# Changing a minibinder against the antiterminator Rof

The target is the transcriptional antiterminator Rof from Bacteroidota.

Target sequence: MPESKYIPISCTFHDRLEHWSVSKTTVKVIYLVDDKTTEVRAVISDVFARNGADYALLAPSDDRAAFMVRLDYILSVDGIPLTPHC

Starting binder sequence: SSVYDEMRAAAEEAGLSEDDLAFARRVIADLEAEFAGEDGENPSEETLLRMAMAIQAAMEKNRGSRSDEAMNALREMRKISFLRIRDLHNQ

Predicted starting complex, target first:
Amino acid sequence: MPESKYIPISCTFHDRLEHWSVSKTTVKVIYLVDDKTTEVRAVISDVFARNGADYALLAPSDDRAAFMVRLDYILSVDGIPLTPHC
Amino acid sequence: SSVYDEMRAAAEEAGLSEDDLAFARRVIADLEAEFAGEDGENPSEETLLRMAMAIQAAMEKNRGSRSDEAMNALREMRKISFLRIRDLHNQ
């Protein structure tokens, strides 16, 4: 199945992600996997571009391996809802 | 050193093609022009945020037409604004 088209997120939300990342803040990330809401407490280790989309590398607080989430699958971080690009 | 010198160093370290490096340098030059009346050595938090937003706008305008490496170089330049903001908060 083809991946859905990436929908860029707002500059304001990018600012928040970068602030959390450079400060190494543990945050609660709510995101979608296969249409299901999933939660993780993690540090946002990096935000980066790949194949025309932006991703967050999440490093969970528990023993799980770090993993990537495409930014437009994020619903909220620490209760702050993701907003799309205007 | 100025925030622009730091951004130029980040772009130079990114291993970009000549065309992509010229693009990154143009973004920095446009920032320098936009904020010419500001202190480039010690920009205010507000100015640093405006620079970061301008870089993000440049990234979005060029999404799909520039390489991942160019986009990530601009991200590293943007990160410099946030590192300086963090440092201001830690004073």

All structures and outcomes here come from computation, and none has been measured in an experiment.

1. The starting binder is the first working design. Its R75 rests against target V47 and F48, while its K79 grazes target E18, V22 and D46. Is R75N/K79H predicted to favour binding or disfavour it? It disfavours it strongly, and the changes are dropped. The model cannot place the variant reliably. Shortening two basic side chains on helix 4 may cost reach toward an acidic surface.

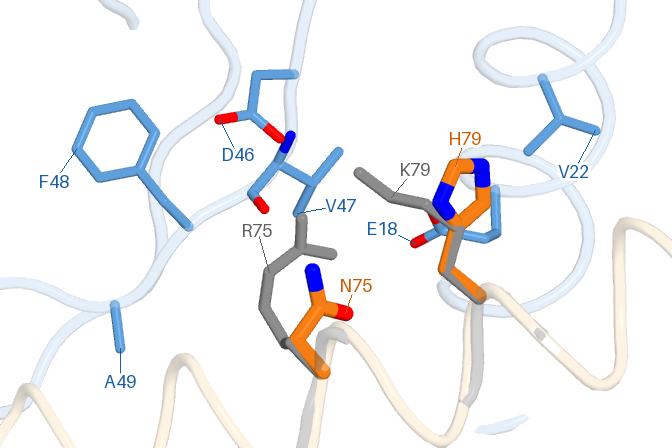
R75N/K79H overlaid on the working design's pose near target E18, V22, D46, V47 and F48, with old side chains gray, new ones orange and target residues blue. Each close-up shows one of several predicted models, with close polar atoms joined by dashes; a bond that most other predictions lack is treated as absent in the text.

2. On binder helix 3, M53 brushes target C11 and D15, and Q56 lies against target C11 and H14, hydrogen bonding to the latter. In the computational model, does M53G/Q56E tighten or loosen the complex? It loosens it greatly, so the working design stands. No dependable binding position emerges. Glycine may weaken the helix, and glutamate brings negative charge toward an acidic region.

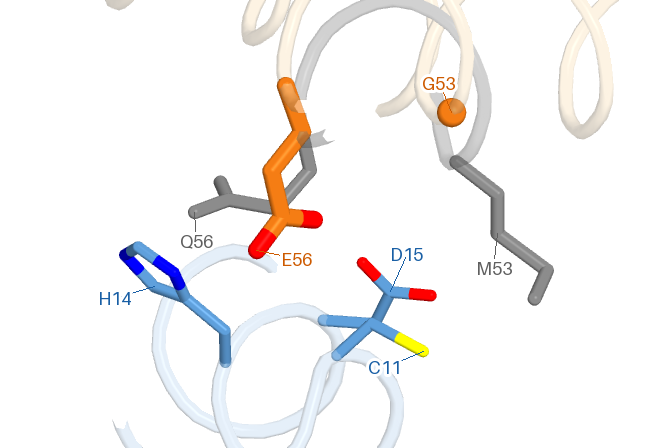
M53G/Q56E beside target C11, H14 and D15.

3. The binder's loop residue R63 contacts target Y6, hydrogen bonds to the G52 backbone and forms a salt bridge with D54. Binder S81 has no lasting contact. Which better describes R63Q/S81A: a stronger predicted binder than the working design, or a weaker one? A much weaker one, which is set aside. Its placement is uncertain. Losing the salt bridge is a plausible cause, though S81A may contribute.

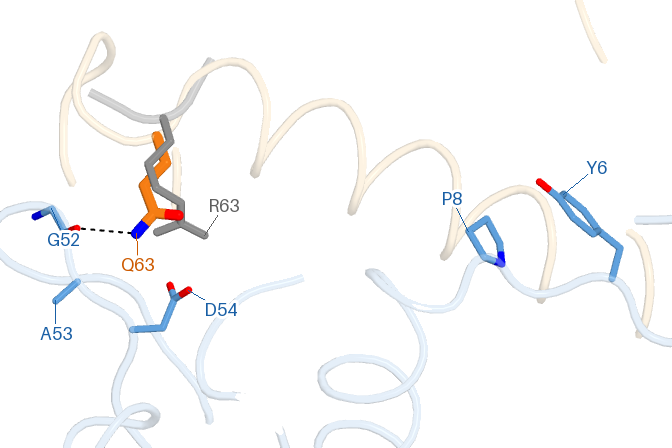
R63Q near target Y6, P8, G52 and D54.

4. Binder L49 lightly contacts target D15. Binder R78 forms a salt bridge with that aspartate, leans on target H14 and hydrogen bonds to its backbone. Is L49R/R78D a predicted improvement over the working design? No, it is a large setback and is discarded. The modelled complex is too uncertain to read, but an aspartate at 78 would probably repel target D15.

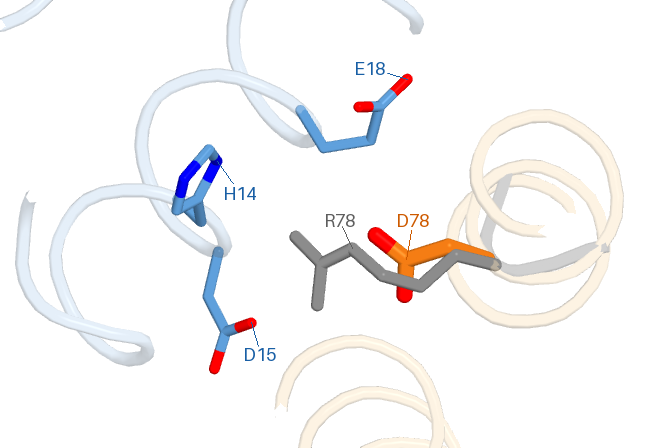
R78D overlaid on the working design's pose, with target H14, D15 and E18.

5. Binder D68 sits against target R50 and hydrogen bonds to the N51 backbone, while binder M71 just reaches target A49. Does D68M/M71G make this a better binder in the prediction? No, a far worse one, and neither change is kept. No trustworthy arrangement is found. Methionine lacks aspartate's polar group, and glycine may destabilise this end of helix 4.

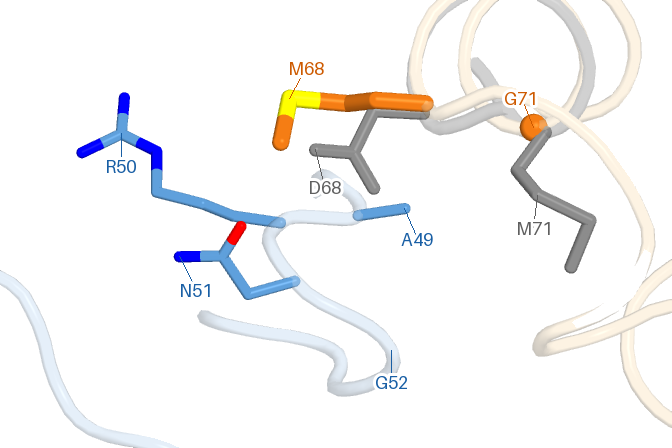
D68M/M71G overlaid on the working design's pose, with target A49, R50, N51 and G52.

6. Binder L49 still skims target D15, and binder R78 engages target H14 and D15. How does L49A/R78F stack up against the working design on predicted binding? Far behind it, so the working design stays. The variant has no well-defined docking position. Phenylalanine offers bulk but cannot pair with target D15, so this step and step 4 suggest that the positive charge matters, although both also remove binder L49.

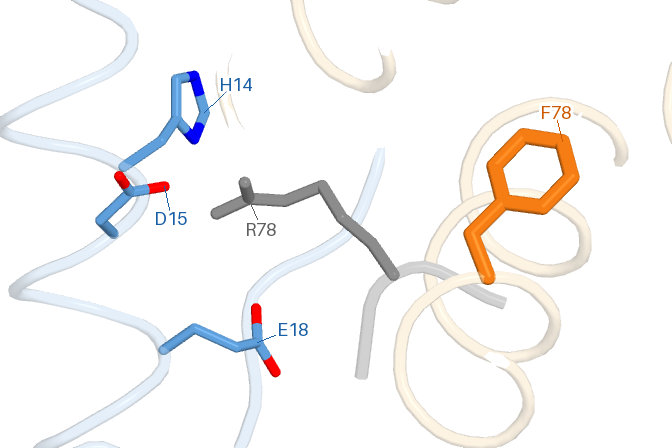
R78F overlaid on the working design's pose, with target H14, D15 and E18.

7. Binder N72 contacts target A49 and hydrogen bonds to its backbone. Binder F82 nestles among D15, E18, H19 and V22 on the target's helix. Is N72L/F82R expected to favour binding or disfavour it? It disfavours it heavily and is dropped. New contacts cannot be assigned with confidence. Leucine has no side-chain hydrogen bonding, and arginine, despite the nearby acids, may fit less well than a flat ring.

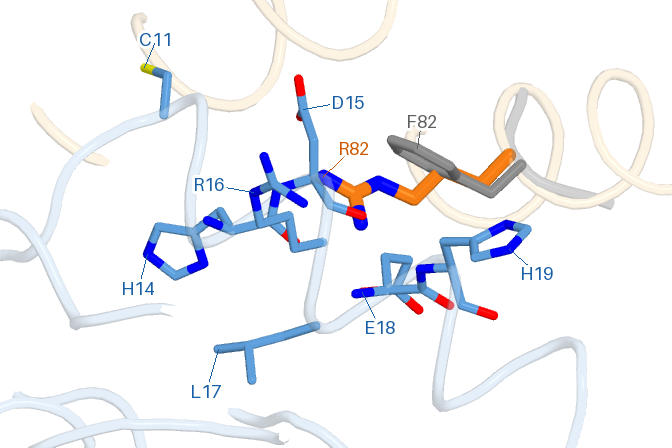
F82R overlaid on the working design's pose, with target H14, D15, E18 and H19.

8. Binder N72 again starts beside target A49, and binder F82 against the target's helix. In the model, does N72Y/F82L tighten or loosen the complex? It loosens it sharply, and the changes are rejected. The binding geometry is unresolved. Leucine keeps position 82 hydrophobic, so ring shape may matter there, but a bulky tyrosine at 72 could equally be responsible.

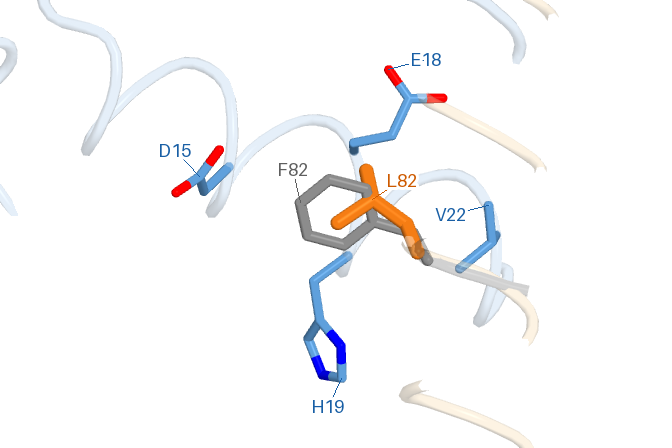
F82L overlaid on the working design's pose, with target D15, E18, H19 and V22.

9. Binder E60 lies near the like-charged target D54, which pairs with binder R63. That arginine also meets target Y6 and G52. Is E60Y/R63H predicted to be a stronger binder than the working design, or a weaker one? A far weaker one, and it is not kept. The model settles on no reliable complex. Any relief of repulsion at 60 may be outweighed by a shorter, mostly neutral residue at 63.

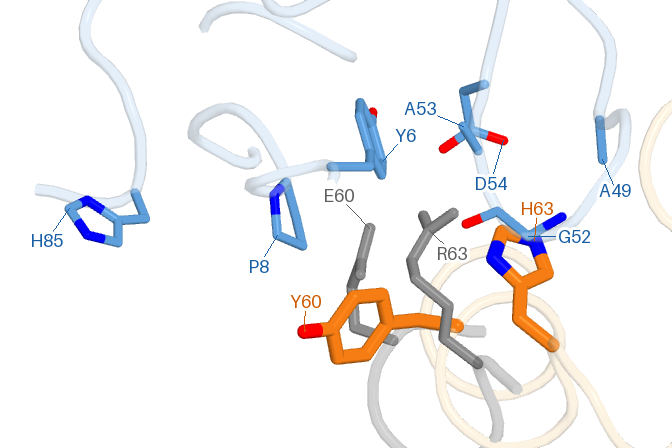
E60Y/R63H among target Y6, P8, G52, D54 and H85.

10. Binder Q56 contacts target C11 and hydrogen bonds to H14, while binder F82 covers target D15, E18, H19 and V22. Is Q56L/F82S an improvement in computed binding? No, it is a long way backward, and the working design holds. The variant cannot be positioned with any certainty. Leucine cannot make glutamine's hydrogen bond, and serine probably leaves the ring's space empty.

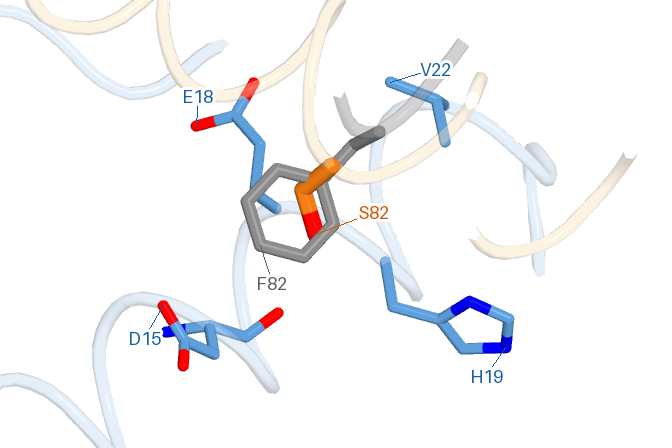
F82S overlaid on the working design's pose, with target D15, E18, H19 and V22.

11. Binder E60 is close to target D54, and binder L83 rests on target V22. Does E60D/L83Y make a better predicted binder? No, a much worse one, which is discarded. Binder D60 grazes target C11 and H85, and Y83 stays on target V22. Binder D68 gains contacts with target A49 and G52, as does binder K79 with target E18. However, binder Q56, R63 and R78 lose their hydrogen bonds to target H14, the G52 backbone and the H14 backbone, respectively. The binder may have shifted, though neither change can be singled out.

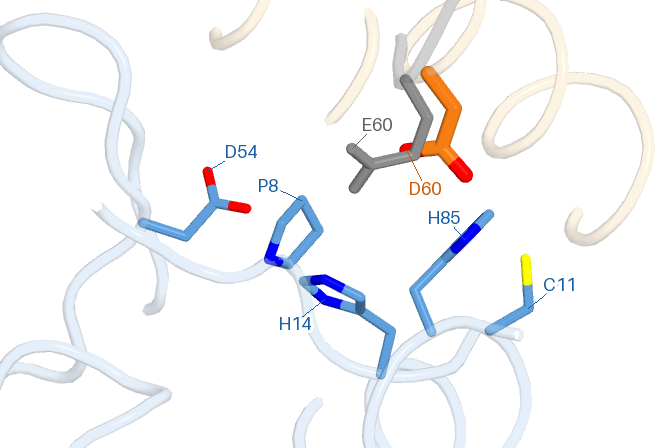
E60D near target P8, C11, D54 and H85.

12. Binder M53 makes only glancing contact with target C11 and D15, and binder A54 has no persistent partner. How does M53Q/A54S compare with the working design on predicted binding? Far ahead of it, and this variant becomes the working design. Binder Q53 now sits against target C11, while S54 makes no regular contact. A polar amide may suit this polar edge better than methionine, but the modest difference in contacts does not fully explain so large a gain.

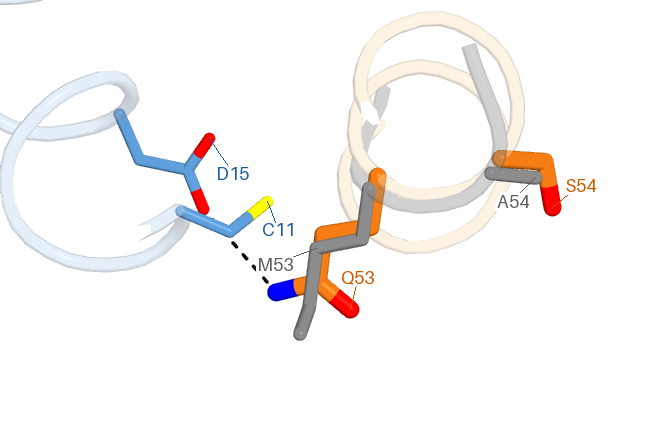
M53Q/A54S beside target C11 and D15.

13. In the new working design, R75 forms salt bridges with target E18 and D54, lies on V47 and F48, and hydrogen bonds to the V47 backbone. Binder E60 remains near target D54. Does E60D/R75M favour or disfavour modelled binding? It strongly disfavours it and is dropped. Binder M75 touches target H14, V47, F48 and D54 without polar bonds, and D60 has no stable contact. Binder Q53 and Q56 leave target C11, and binder R63 loses its bond to the target G52 backbone. Lost polar bonding at 75 is a likely factor, but E60D also features in the setback of step 11.

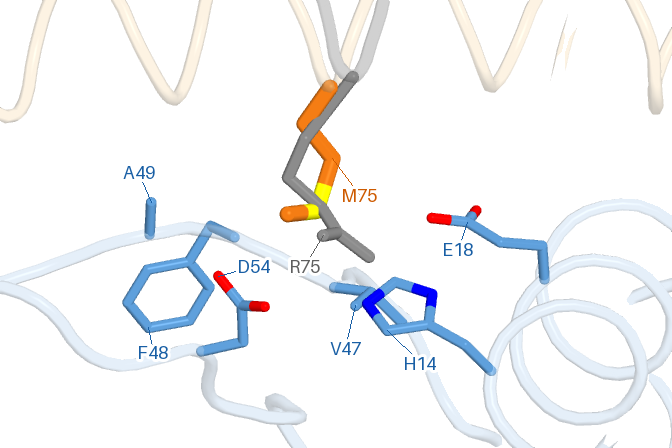
R75M among target H14, E18, V47, F48 and D54.

14. Binder F82 lies against target D15, E18 and V22, and binder R86 contacts target V22 and hydrogen bonds to its backbone. In the computation, does F82P/R86I tighten or loosen the complex? It loosens it severely, leaving the working design unchanged. No credible bound structure results. Proline probably distorts helix 4 as well as removing the aromatic ring, and isoleucine's side chain cannot hydrogen bond.

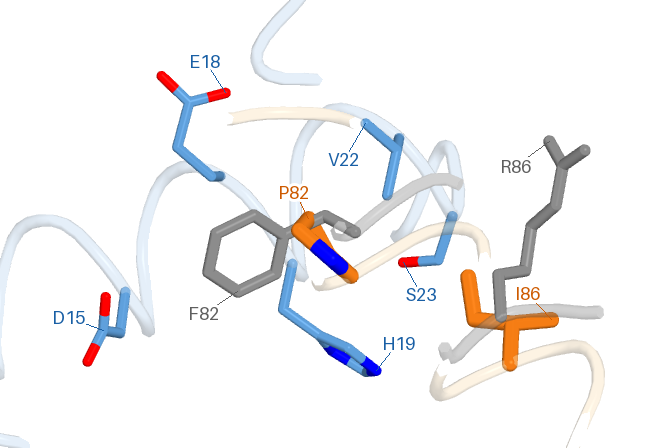
F82P/R86I near target D15, E18, H19, V22 and S23.

15. Binder R75 bridges target E18 and D54 while lying along V47 and F48, and binder L83 meets target V22. Is R75L/L83E expected to bind more strongly than the working design, or more weakly? More weakly, so it is set aside. Binder L75 contacts target F48 and A49, and E83 still reaches target V22. Binder D68 gains a hydrogen bond to the target G52 backbone, but binder R63 loses its own, along with its contact with target Y6. Binder Q53 leaves target C11. Hydrophobic contact alone may be insufficient at 75, although the added acid could also hurt.

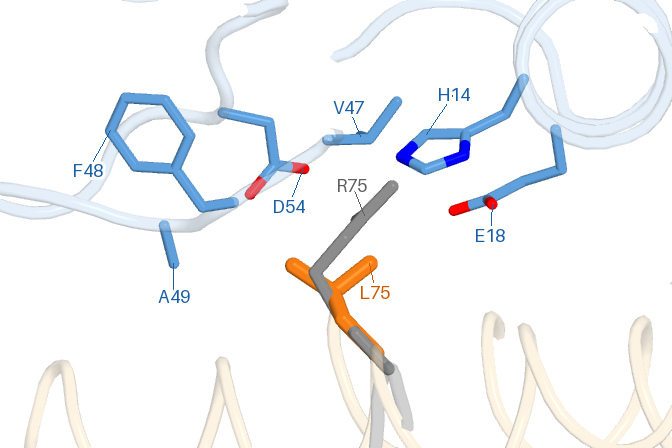
R75L among target E18, V47, F48, A49 and D54.

16. Binder L49 brushes target D15, and binder Q56 rests on target C11 and H14. Does L49A/Q56Y improve on the working design's predicted binding? No, it falls back and is not kept. Binder A49 has no consistent contact, while Y56 keeps glutamine's partners and hydrogen bonds to the target I9 backbone. Binder I85 gains contact with target H19, and binder R78 trades its bond to the target H14 backbone for one to that side chain. These contacts do not readily explain the decline.

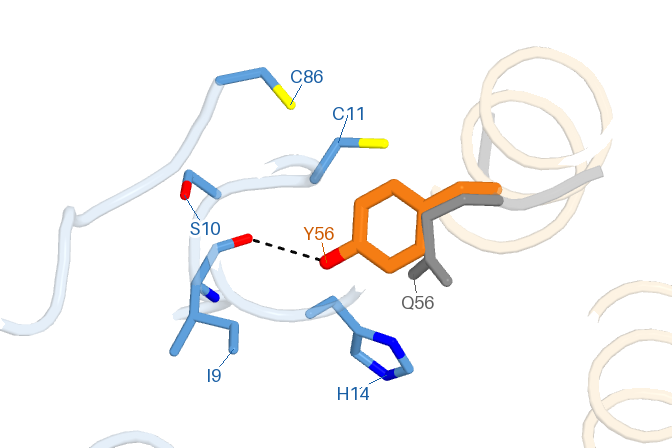
Q56Y beside target I9, S10, C11 and H14.

17. Binder S65, in a loop, has no regular target contact. Binder R75 pairs with target E18 and D54, lies on V47 and F48, and bonds to the V47 backbone. Does S65E/R75H make this a better binder in the model? Yes, it does, and both changes join the working design. Binder H75 fits against target V47, F48, A49 and D54 and hydrogen bonds to D54, while E65 finds no lasting partner. Binder E60 gains contact with target P8 and binder D68 bonds to the target G52 backbone, though binder R78 loses its bond to the target H14 backbone. Histidine may combine a broader surface than asparagine with polar bonding that methionine and leucine lack, but its effect cannot be separated from that of S65E.

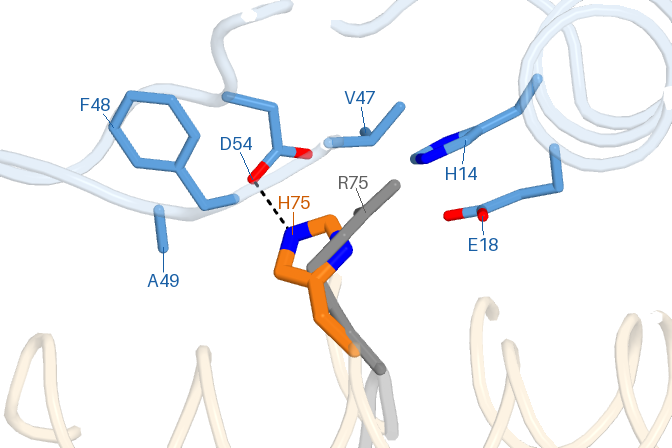
R75H among target E18, V47, F48, A49 and D54.

The best design overall carries M53Q/A54S/S65E/R75H. It is predicted to bind far better than the starting binder, and its interface is modelled with confidence.

Final sequence: SSVYDEMRAAAEEAGLSEDDLAFARRVIADLEAEFAGEDGENPSEETLLRMAQSIQAAMEKNRGERSDEAMNALHEMRKISFLRIRDLHNQ

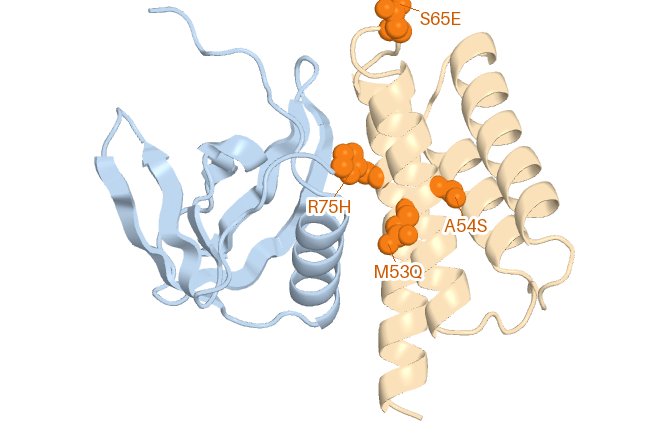
The whole final complex, with the target pale blue, the binder pale orange and the side chains of M53Q/A54S/S65E/R75H as orange spheres.

The predictions favour a binder whose helix 4 spans the target's helix and neighbouring strand. Facing the target's helix, they favour a positive R78 for target D15, an aromatic F82 against target D15, E18 and V22, and L83 and R86 around target V22. Along the strand and its turn, binder D68 and N72 bond to the target backbone, binder K79 pairs with target D46, and position 75 seems to want both close packing and hydrogen bonding, as histidine provides. Outside helix 4, they favour the amide of binder Q56 at target H14, the charge of binder R63 at target D54, and the polar binder pair Q53 and S54.

Because every change comes paired with another, these preferences remain inferences. The predictions argue against glycine or proline in the contacting helices, removing the arginine at 63 or 78, replacing the ring at 82, shortening E60 to aspartate, and placing a purely hydrophobic side chain at 75.